User: The target is a protein adenylyltransferase from Methanobacteriaceae, and the binder is a 65-residue minibinder.

Target sequence: MESITSILNQEKIIFAYLHGSFLKENFRDIDLAIYLEKKLDKKEALHLEFEIESELENAIHFPVDVRILNHSPLSFRYNVFKEGTLLFSKDELTRSDFISLTMVMYHDFNFYRKRYMKEALGLEI

Starting binder sequence: MSEVEEAREIIESLADDEKDEEEIDALESEGIELLEEALEDGEIQEAKAGRLLEKMITYAREARQ

Predicted structure:
């Protein structure tokens, strides 16, 4: 973990989480979620994810999956914050604000989803 | 360049600008073949191949939209 934190300690990464399942089926990998200082477009984000994965895999000799939180699906972000483990943070205000926003948006989304499900289940004609 | 790095480049290409359906199909097919070869050669484990395949399918789907 110290090697992971050292490699992730770049100016553009504000905070990082360890998440997901370490023991899945036949294989194990390390799932990392990172939050960036600035927005990247789709190709830039994917390239950075692969670059960090490669650096980490070369250093620790174990499979790594990196995902950027800034524009990840709402359910993914919620699960990272609910079940993940904070590795480091350079800006606790930014992290707290992003968590709070994620929680508000997730619960608002669930409210509308639950109302739709009630109507789909024929609770009202 | 390793098979895995070639597959990563294909995924990055799928995340890039407009491509017609034939180009997307060709890239996806080549990428899948590279992942199968990397797995067979022992360059990557099944978990890693699965993760890369998921990304490939996702970006190919988005490119088709």
């Amino acid at each position: 973990m110290e090697s992971i934190t050292s490699i992730l300690n770049q100016e553009k990464i504000i905070f990082a989480y360890l998440h997901g399942s370490f023991l899945k089926e036949n294989f194990r990998d390390i799932d990392l979620a990172i939050y960036l200082e600035k927005k990247l477009d789709k190709k830039e984000a994917l390239h950075l994810e692969f670059e960090i994965e490669s650096e980490l895999e070369n250093a620790i000799h174990f499979p790594v999956d990196v995902r950027i939180l800034n524009h990840s699906p709402l359910s993914f972000r919620y699960n990272v914050f609910k079940e993940g483990t904070l590795l480091f943070s350079k800006d606790e205000l930014t992290r707290s604000d992003f968590i709070s926003l994620t929680m508000v948006m997730y619960h608002d989304f669930n409210f509308y989803r639950k109302r739709y499900m009630k109507e789909a289940l024929g609770l009202e004609i | 360049m390793s098979e895995v790095e070639e597959a990563r480049e294909i995924i990055e290409s799928l995340a890039d600008d407009e491509k017609d359906e034939e180009e997307i199909d060709a890239l996806e097919s080549e990428g899948i073949e590279l992942l199968e070869e990397a797995l067979e050669d022992g360059e990557i484990q099944e978990a890693k191949a699965g993760r890369l395949l998921e990304k490939m399918i996702t970006y190919a789907r988005e490119a088709r939209q």

What does the site look like?

Expert: One part is a target helix bearing Lys42, Lys43 and His47, the hydrophobic Leu46 and Phe50, and the acidic Glu49, Glu53 and Glu57. Beside it lie a strand running from Val64 to Arg67 and loop residues Arg28, Asp29 and Pro63. The binder meets this surface mainly with its first and third helices. All the structures and outcomes here are model predictions, with no experimental test behind them.

User: Take the starting design as the reference. What does mutating binder Lys55 to Ile do?

Expert: It is predicted to diminish binding. Lys55, on the third helix, forms salt bridges with target Glu49 and Glu53 while lying against Phe50. With Ile, the binder cannot be placed reliably. Ile keeps hydrocarbon bulk but has no charge, so the missing salt bridges are a likely cause.

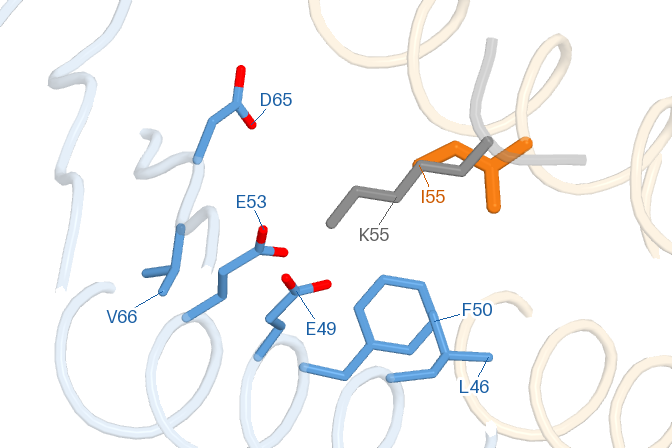
Binder Lys55 to Ile near target Glu49, Phe50 and Glu53, with the old side chain gray, the new one orange and target residues blue. Only one of the repeated predictions is pictured each time, with dashes for its possible hydrogen bonds; some don't hold up in repeat predictions, and the text doesn't count them.

User: What about binder Arg51 to Ile, on the same helix?

Expert: That design comes out far ahead in the prediction and becomes the reference. Arg51 pairs with target Asp29 and Asp31 and touches Asp65. Ile gives up the salt bridges and rests against Asp29 and Asp65. Elsewhere, binder Glu46 gains a bridge to target Arg28 and binder Ala47 reaches Pro63, while binder Arg8 loses its bridge to Glu57. A compact side chain may let the helix seat better, despite the acidic surroundings.

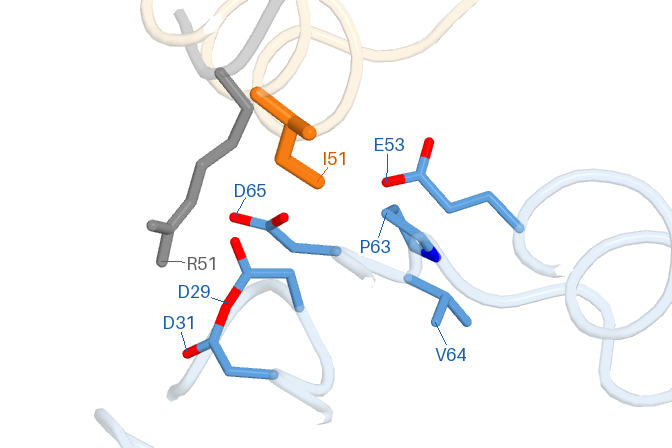
Binder Arg51 to Ile, with target Asp29, Asp31 and Asp65.

User: And binder Ile51 to Val?

Expert: Predicted binding falls sharply. Where Ile sits against target Asp29 and Asp65, Val yields no dependable bound structure. Val is also branched and nonpolar but is one carbon smaller, so it may be too short to fill the space.

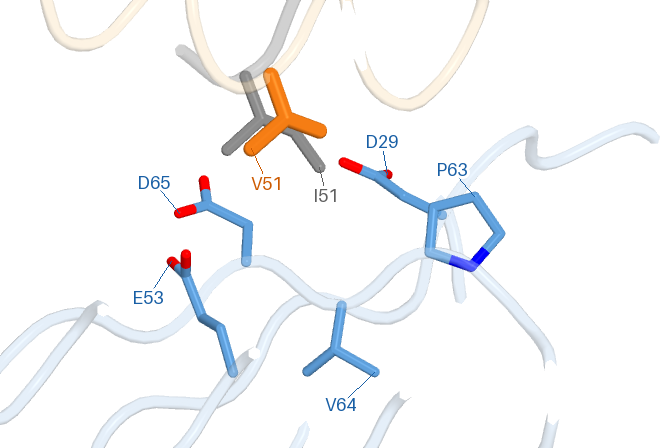
Binder Ile51 to Val, with target Asp29 and Asp65.

User: How does binder Asp16 to Ala fare?

Expert: It comes out far behind in the prediction. Asp16, in the loop after the first helix, lies against target Lys43 and forms a salt bridge with it. Ala cannot supply that charge, and the binder's position becomes uncertain, suggesting that the pair anchors this end of the interface.

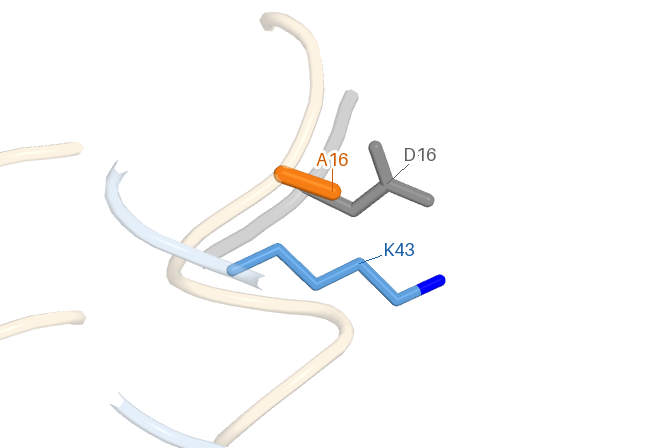
Binder Asp16 to Ala, with target Lys43.

User: What happens with binder Glu12 to Asn?

Expert: The mutation is predicted to diminish binding greatly. From the first helix, Glu12 lies across target Leu46, His47 and Phe50 and hydrogen bonds to His47. No trustworthy complex emerges with Asn. Although polar, it is shorter and neutral, so it may lack the reach or the charge this spot needs.

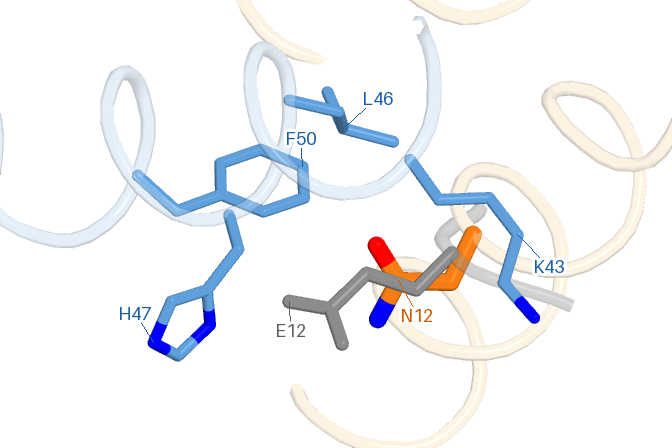
Binder Glu12 to Asn, with target Leu46, His47 and Phe50.

User: And binder Glu12 to His?

Expert: This design lands far behind in the prediction, and the reference keeps Glu12. His can form hydrogen bonds, but no reliable arrangement replaces Glu's contacts with target Leu46, His47 and Phe50. Together with Asn, this suggests that polarity alone is insufficient and that a flexible chain ending in a carboxylate fits best.

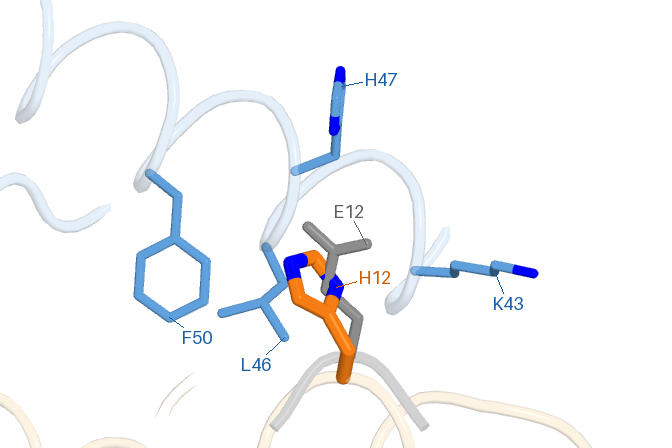
Binder Glu12 to His, with target Leu46, His47 and Phe50.

User: Back on the third helix, what does binder Glu54 to Gln do?

Expert: Binding is predicted to weaken. Glu54 forms a salt bridge with target Arg67 but also sits near the like charge of Asp65. Gln has nearly the same shape without the charge, and holds no lasting contact with the target. The attraction to Arg67 apparently outweighs any repulsion.

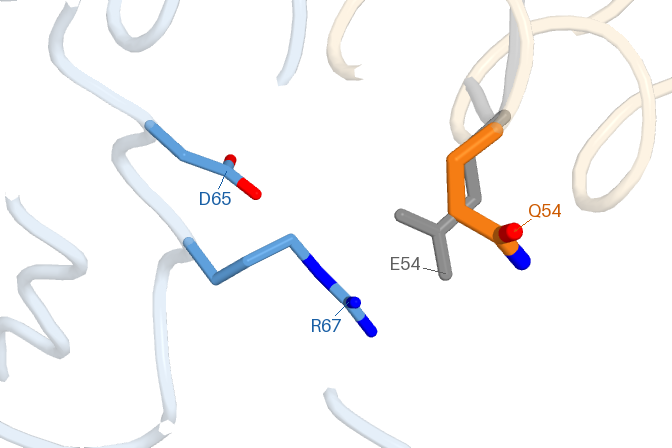
Binder Glu54 to Gln, with target Asp65 and Arg67.

User: What about binder Lys55 to Phe?

Expert: The prediction puts it far behind. In the current reference, Lys55 bridges to target Glu49, Glu53 and Asp65, hydrogen bonds to the Val66 backbone and touches Phe50, though the positive Arg67 is close. An aromatic ring cannot replace those charged and polar interactions, which may be why the binder finds no settled position.

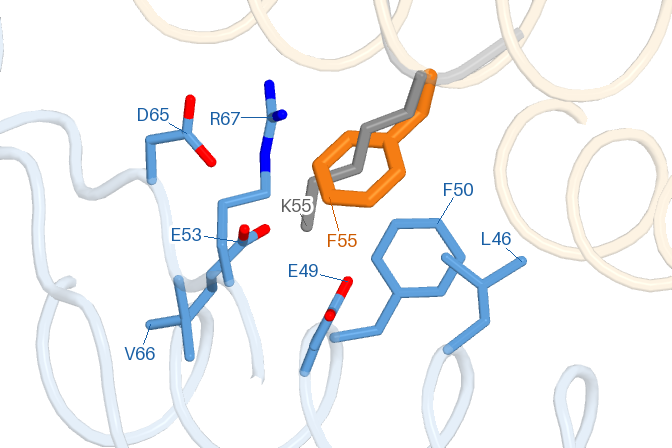
Binder Lys55 to Phe, laid onto the earlier design's pose, with target Glu49, Phe50, Glu53, Asp65 and Val66.

User: How does binder Gly50 to Asp turn out?

Expert: It is predicted to boost binding, and this design is the new reference. Gly50, on the third helix, has no persistent target contact. Asp forms a salt bridge with target Arg28, while binder Glu46 loses its own bridge to that residue. Position 50 may be the better place from which to engage Arg28, and replacing a flexible Gly could also steady the helix.

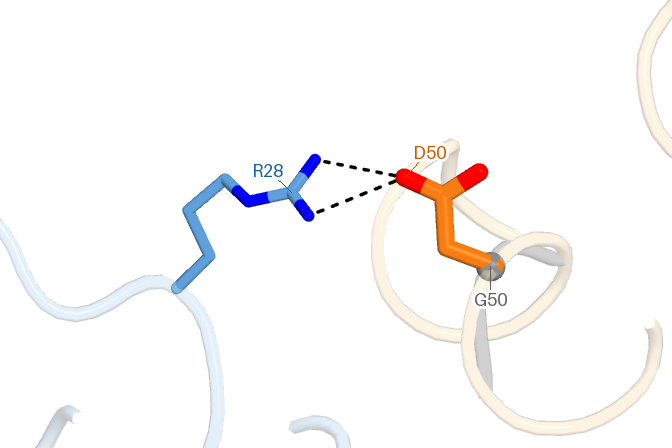
Binder Gly50 to Asp, with target Arg28.

User: What does binder Glu54 to Lys do?

Expert: That design comes out behind in the prediction. Lys trades the salt bridge with target Arg67 for bridges to Asp31 and Asp65. Binder Ile51 gains contact with Pro63 and Val64, and binder Tyr59 hydrogen bonds to Glu49. However, binder Gln45 leaves Pro63, and binder Lys48 loses its hydrogen bond to the Val64 backbone. Gln and Lys both forfeit the Arg67 pairing, which suggests that it matters more than these gains.

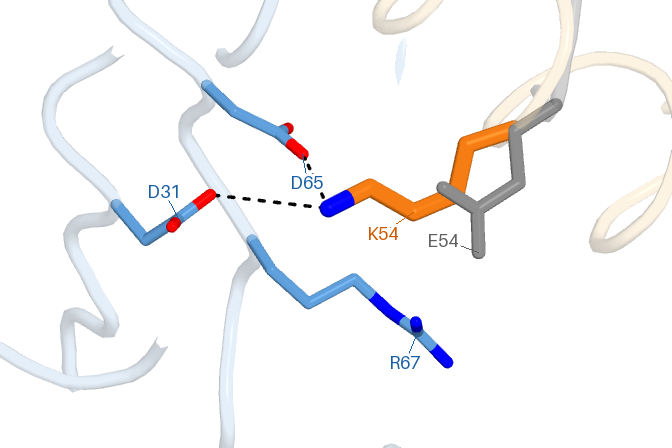
Binder Glu54 to Lys, with target Asp31, Asp65 and Arg67.

User: And binder Tyr59 to Ile, further along that helix?

Expert: Predicted binding improves, so Ile59 joins Ile51 and Asp50 in the reference. Both Tyr and Ile lie against target Lys42 and Leu46, while binder Glu12 shifts a contact from Leu46 to Lys43. The smaller aliphatic side chain may fit better against Leu46 and the hydrocarbon stem of Lys42, but the contacts alone do not explain the gain.

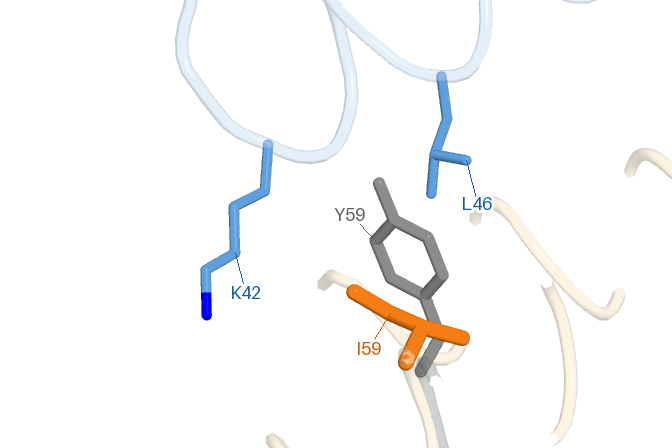
Binder Tyr59 to Ile, with target Lys42 and Leu46.

User: What about binder Arg8 to Tyr, on the first helix?

Expert: The mutation is predicted to diminish binding. Tyr reproduces Arg's contact with target Phe50 and its hydrogen bond to Ser54, but binder Lys48 loses its hydrogen bond to the Val64 backbone. The stiffer ring may nudge the binder out of place, though that link is uncertain.

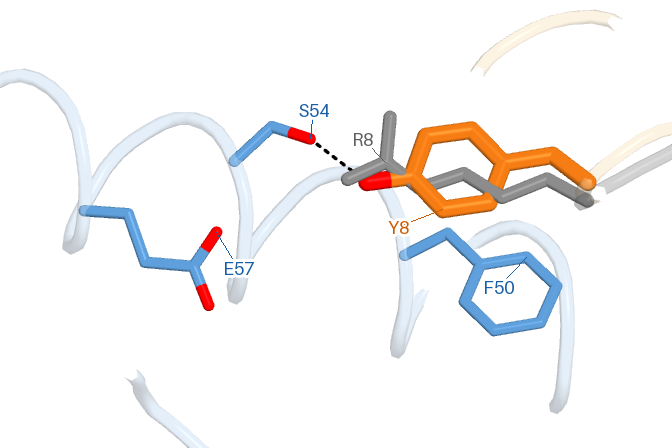
Binder Arg8 to Tyr, with target Phe50 and Ser54.

User: How does binder Asp16 to Glu compare?

Expert: It comes out level in the prediction, so Asp16 stays. Glu keeps both the packing and the salt bridge with target Lys43. Set beside the Ala design, this suggests that the negative charge matters more than the exact length.

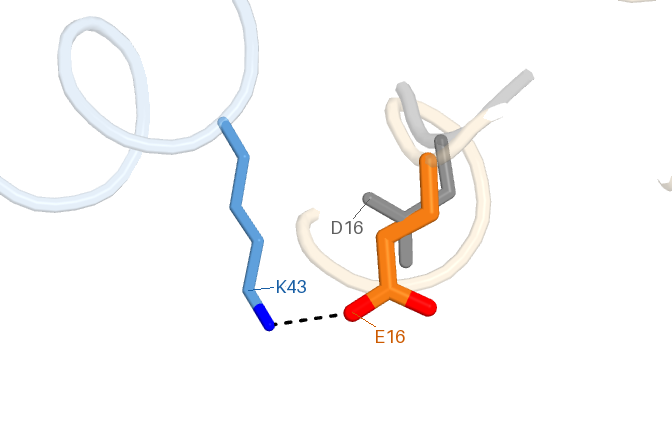
Binder Asp16 to Glu, with target Lys43.

User: What happens with binder Ile51 to Trp?

Expert: A large loss of binding is predicted. Ile's fit against target Asp29 and Asp65 gives way to an uncertain placement of the binder, perhaps because Trp is too bulky. With Arg and Val also behind Ile, this position appears to have a narrow preference for size and shape.

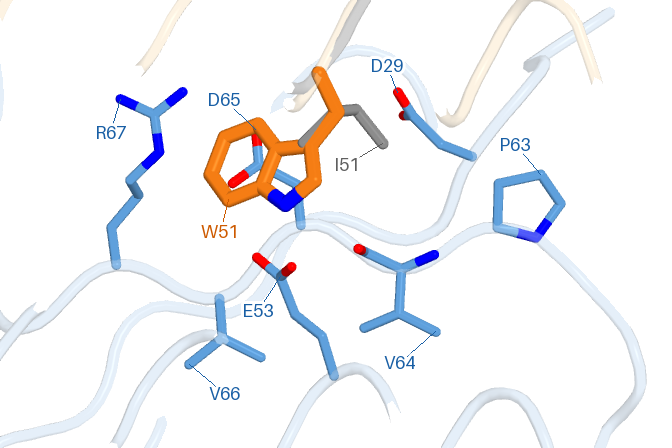
Binder Ile51 to Trp, laid onto the earlier design's pose, with target Asp29 and Asp65.

User: And binder Lys55 to Met?

Expert: It falls far behind in the prediction. Met is long and flexible like Lys, but has no ammonium group to pair with target Glu49, Glu53 and Asp65 or to hydrogen bond to the Val66 backbone. The modelled complex is unreliable. Ile, Phe and Met differ in shape but are all uncharged, which points to the positive charge as the key feature.

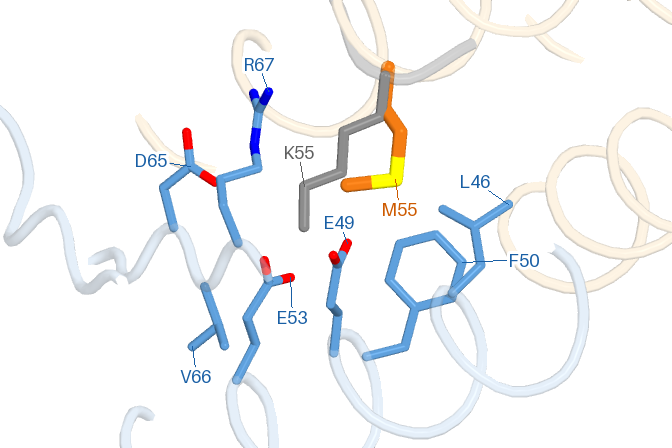
Binder Lys55 to Met, laid onto the earlier design's pose, with target Glu49, Glu53, Asp65 and Val66.

User: What does binder Asp50 to Glu do?

Expert: Predicted binding is essentially unchanged, and the reference keeps Asp50. Either acid forms the salt bridge with target Arg28, whose long, flexible side chain can probably adjust to the difference in reach.

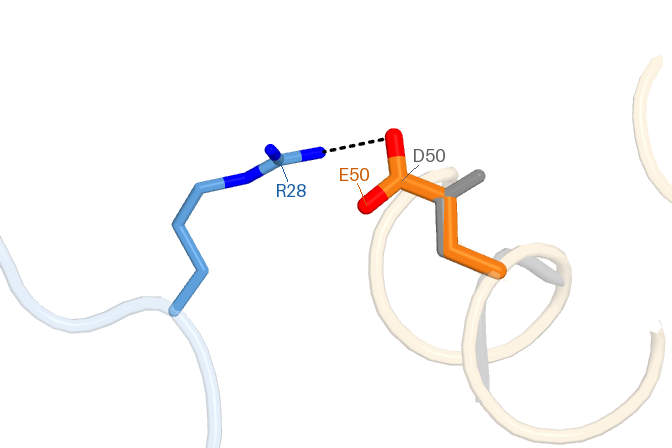
Binder Asp50 to Glu, with target Arg28.

User: And binder Gln45 to Pro, in the loop before the third helix?

Expert: The prediction has it about even with the reference, so Gln45 remains. Gln rests against target Pro63, whereas Pro only grazes it, and binder Arg8 loses its hydrogen bond to Ser54. Neither contact seems to contribute much.

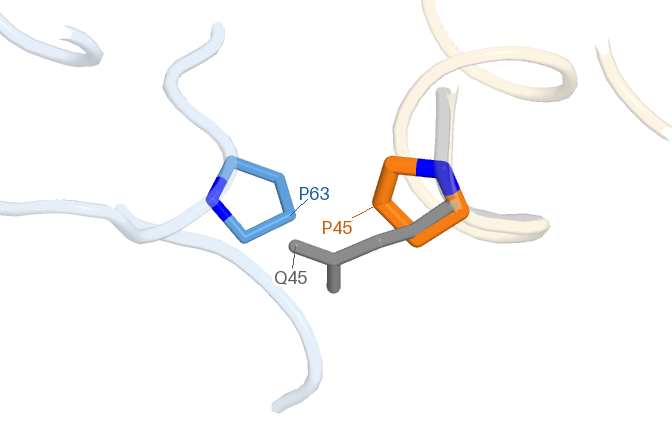
Binder Gln45 to Pro, with target Pro63.

User: Which design is best overall?

Expert: The one carrying Arg51 to Ile, Gly50 to Asp and Tyr59 to Ile. It comes out far ahead of the starting design in the prediction, and its interface is modelled with confidence.

Final binder sequence: MSEVEEAREIIESLADDEKDEEEIDALESEGIELLEEALEDGEIQEAKADILLEKMITIAREARQ

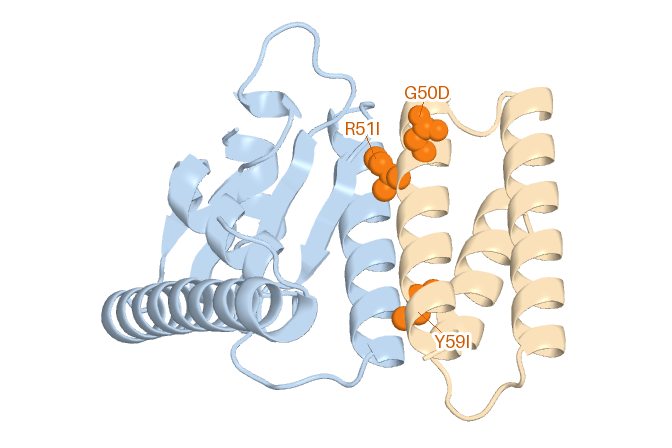
The whole final complex, with the target pale blue, the binder pale orange and the side chains that differ from the start as orange spheres.

User: So what does this target want from a binder?

Expert: The predictions favor well-placed charges alongside closely fitted nonpolar side chains. Binder position 55 calls for Lys, facing target Glu49, Glu53 and Asp65. Acids suit the target's basic residues: Asp or Glu at binder position 16 for Lys43 and at 50 for Arg28, Glu at 54 for Arg67, and Glu at 12 for His47. Ile is favored at 51, against target Asp29 and Asp65, and at 59, against Lys42 and Leu46.

Binder Ile11 and Leu52 cover target Phe50, binder Lys48 pairs with Glu53 and Glu57, and binder Glu62 pairs with Lys42, though no mutation probes their importance. Binder position 45 accepts Gln or Pro.

The predictions argue against hydrophobic replacements for binder Lys55, removing the acid at 12, 16 or 54, placing Tyr at 8, and using Val, Trp or Arg at 51.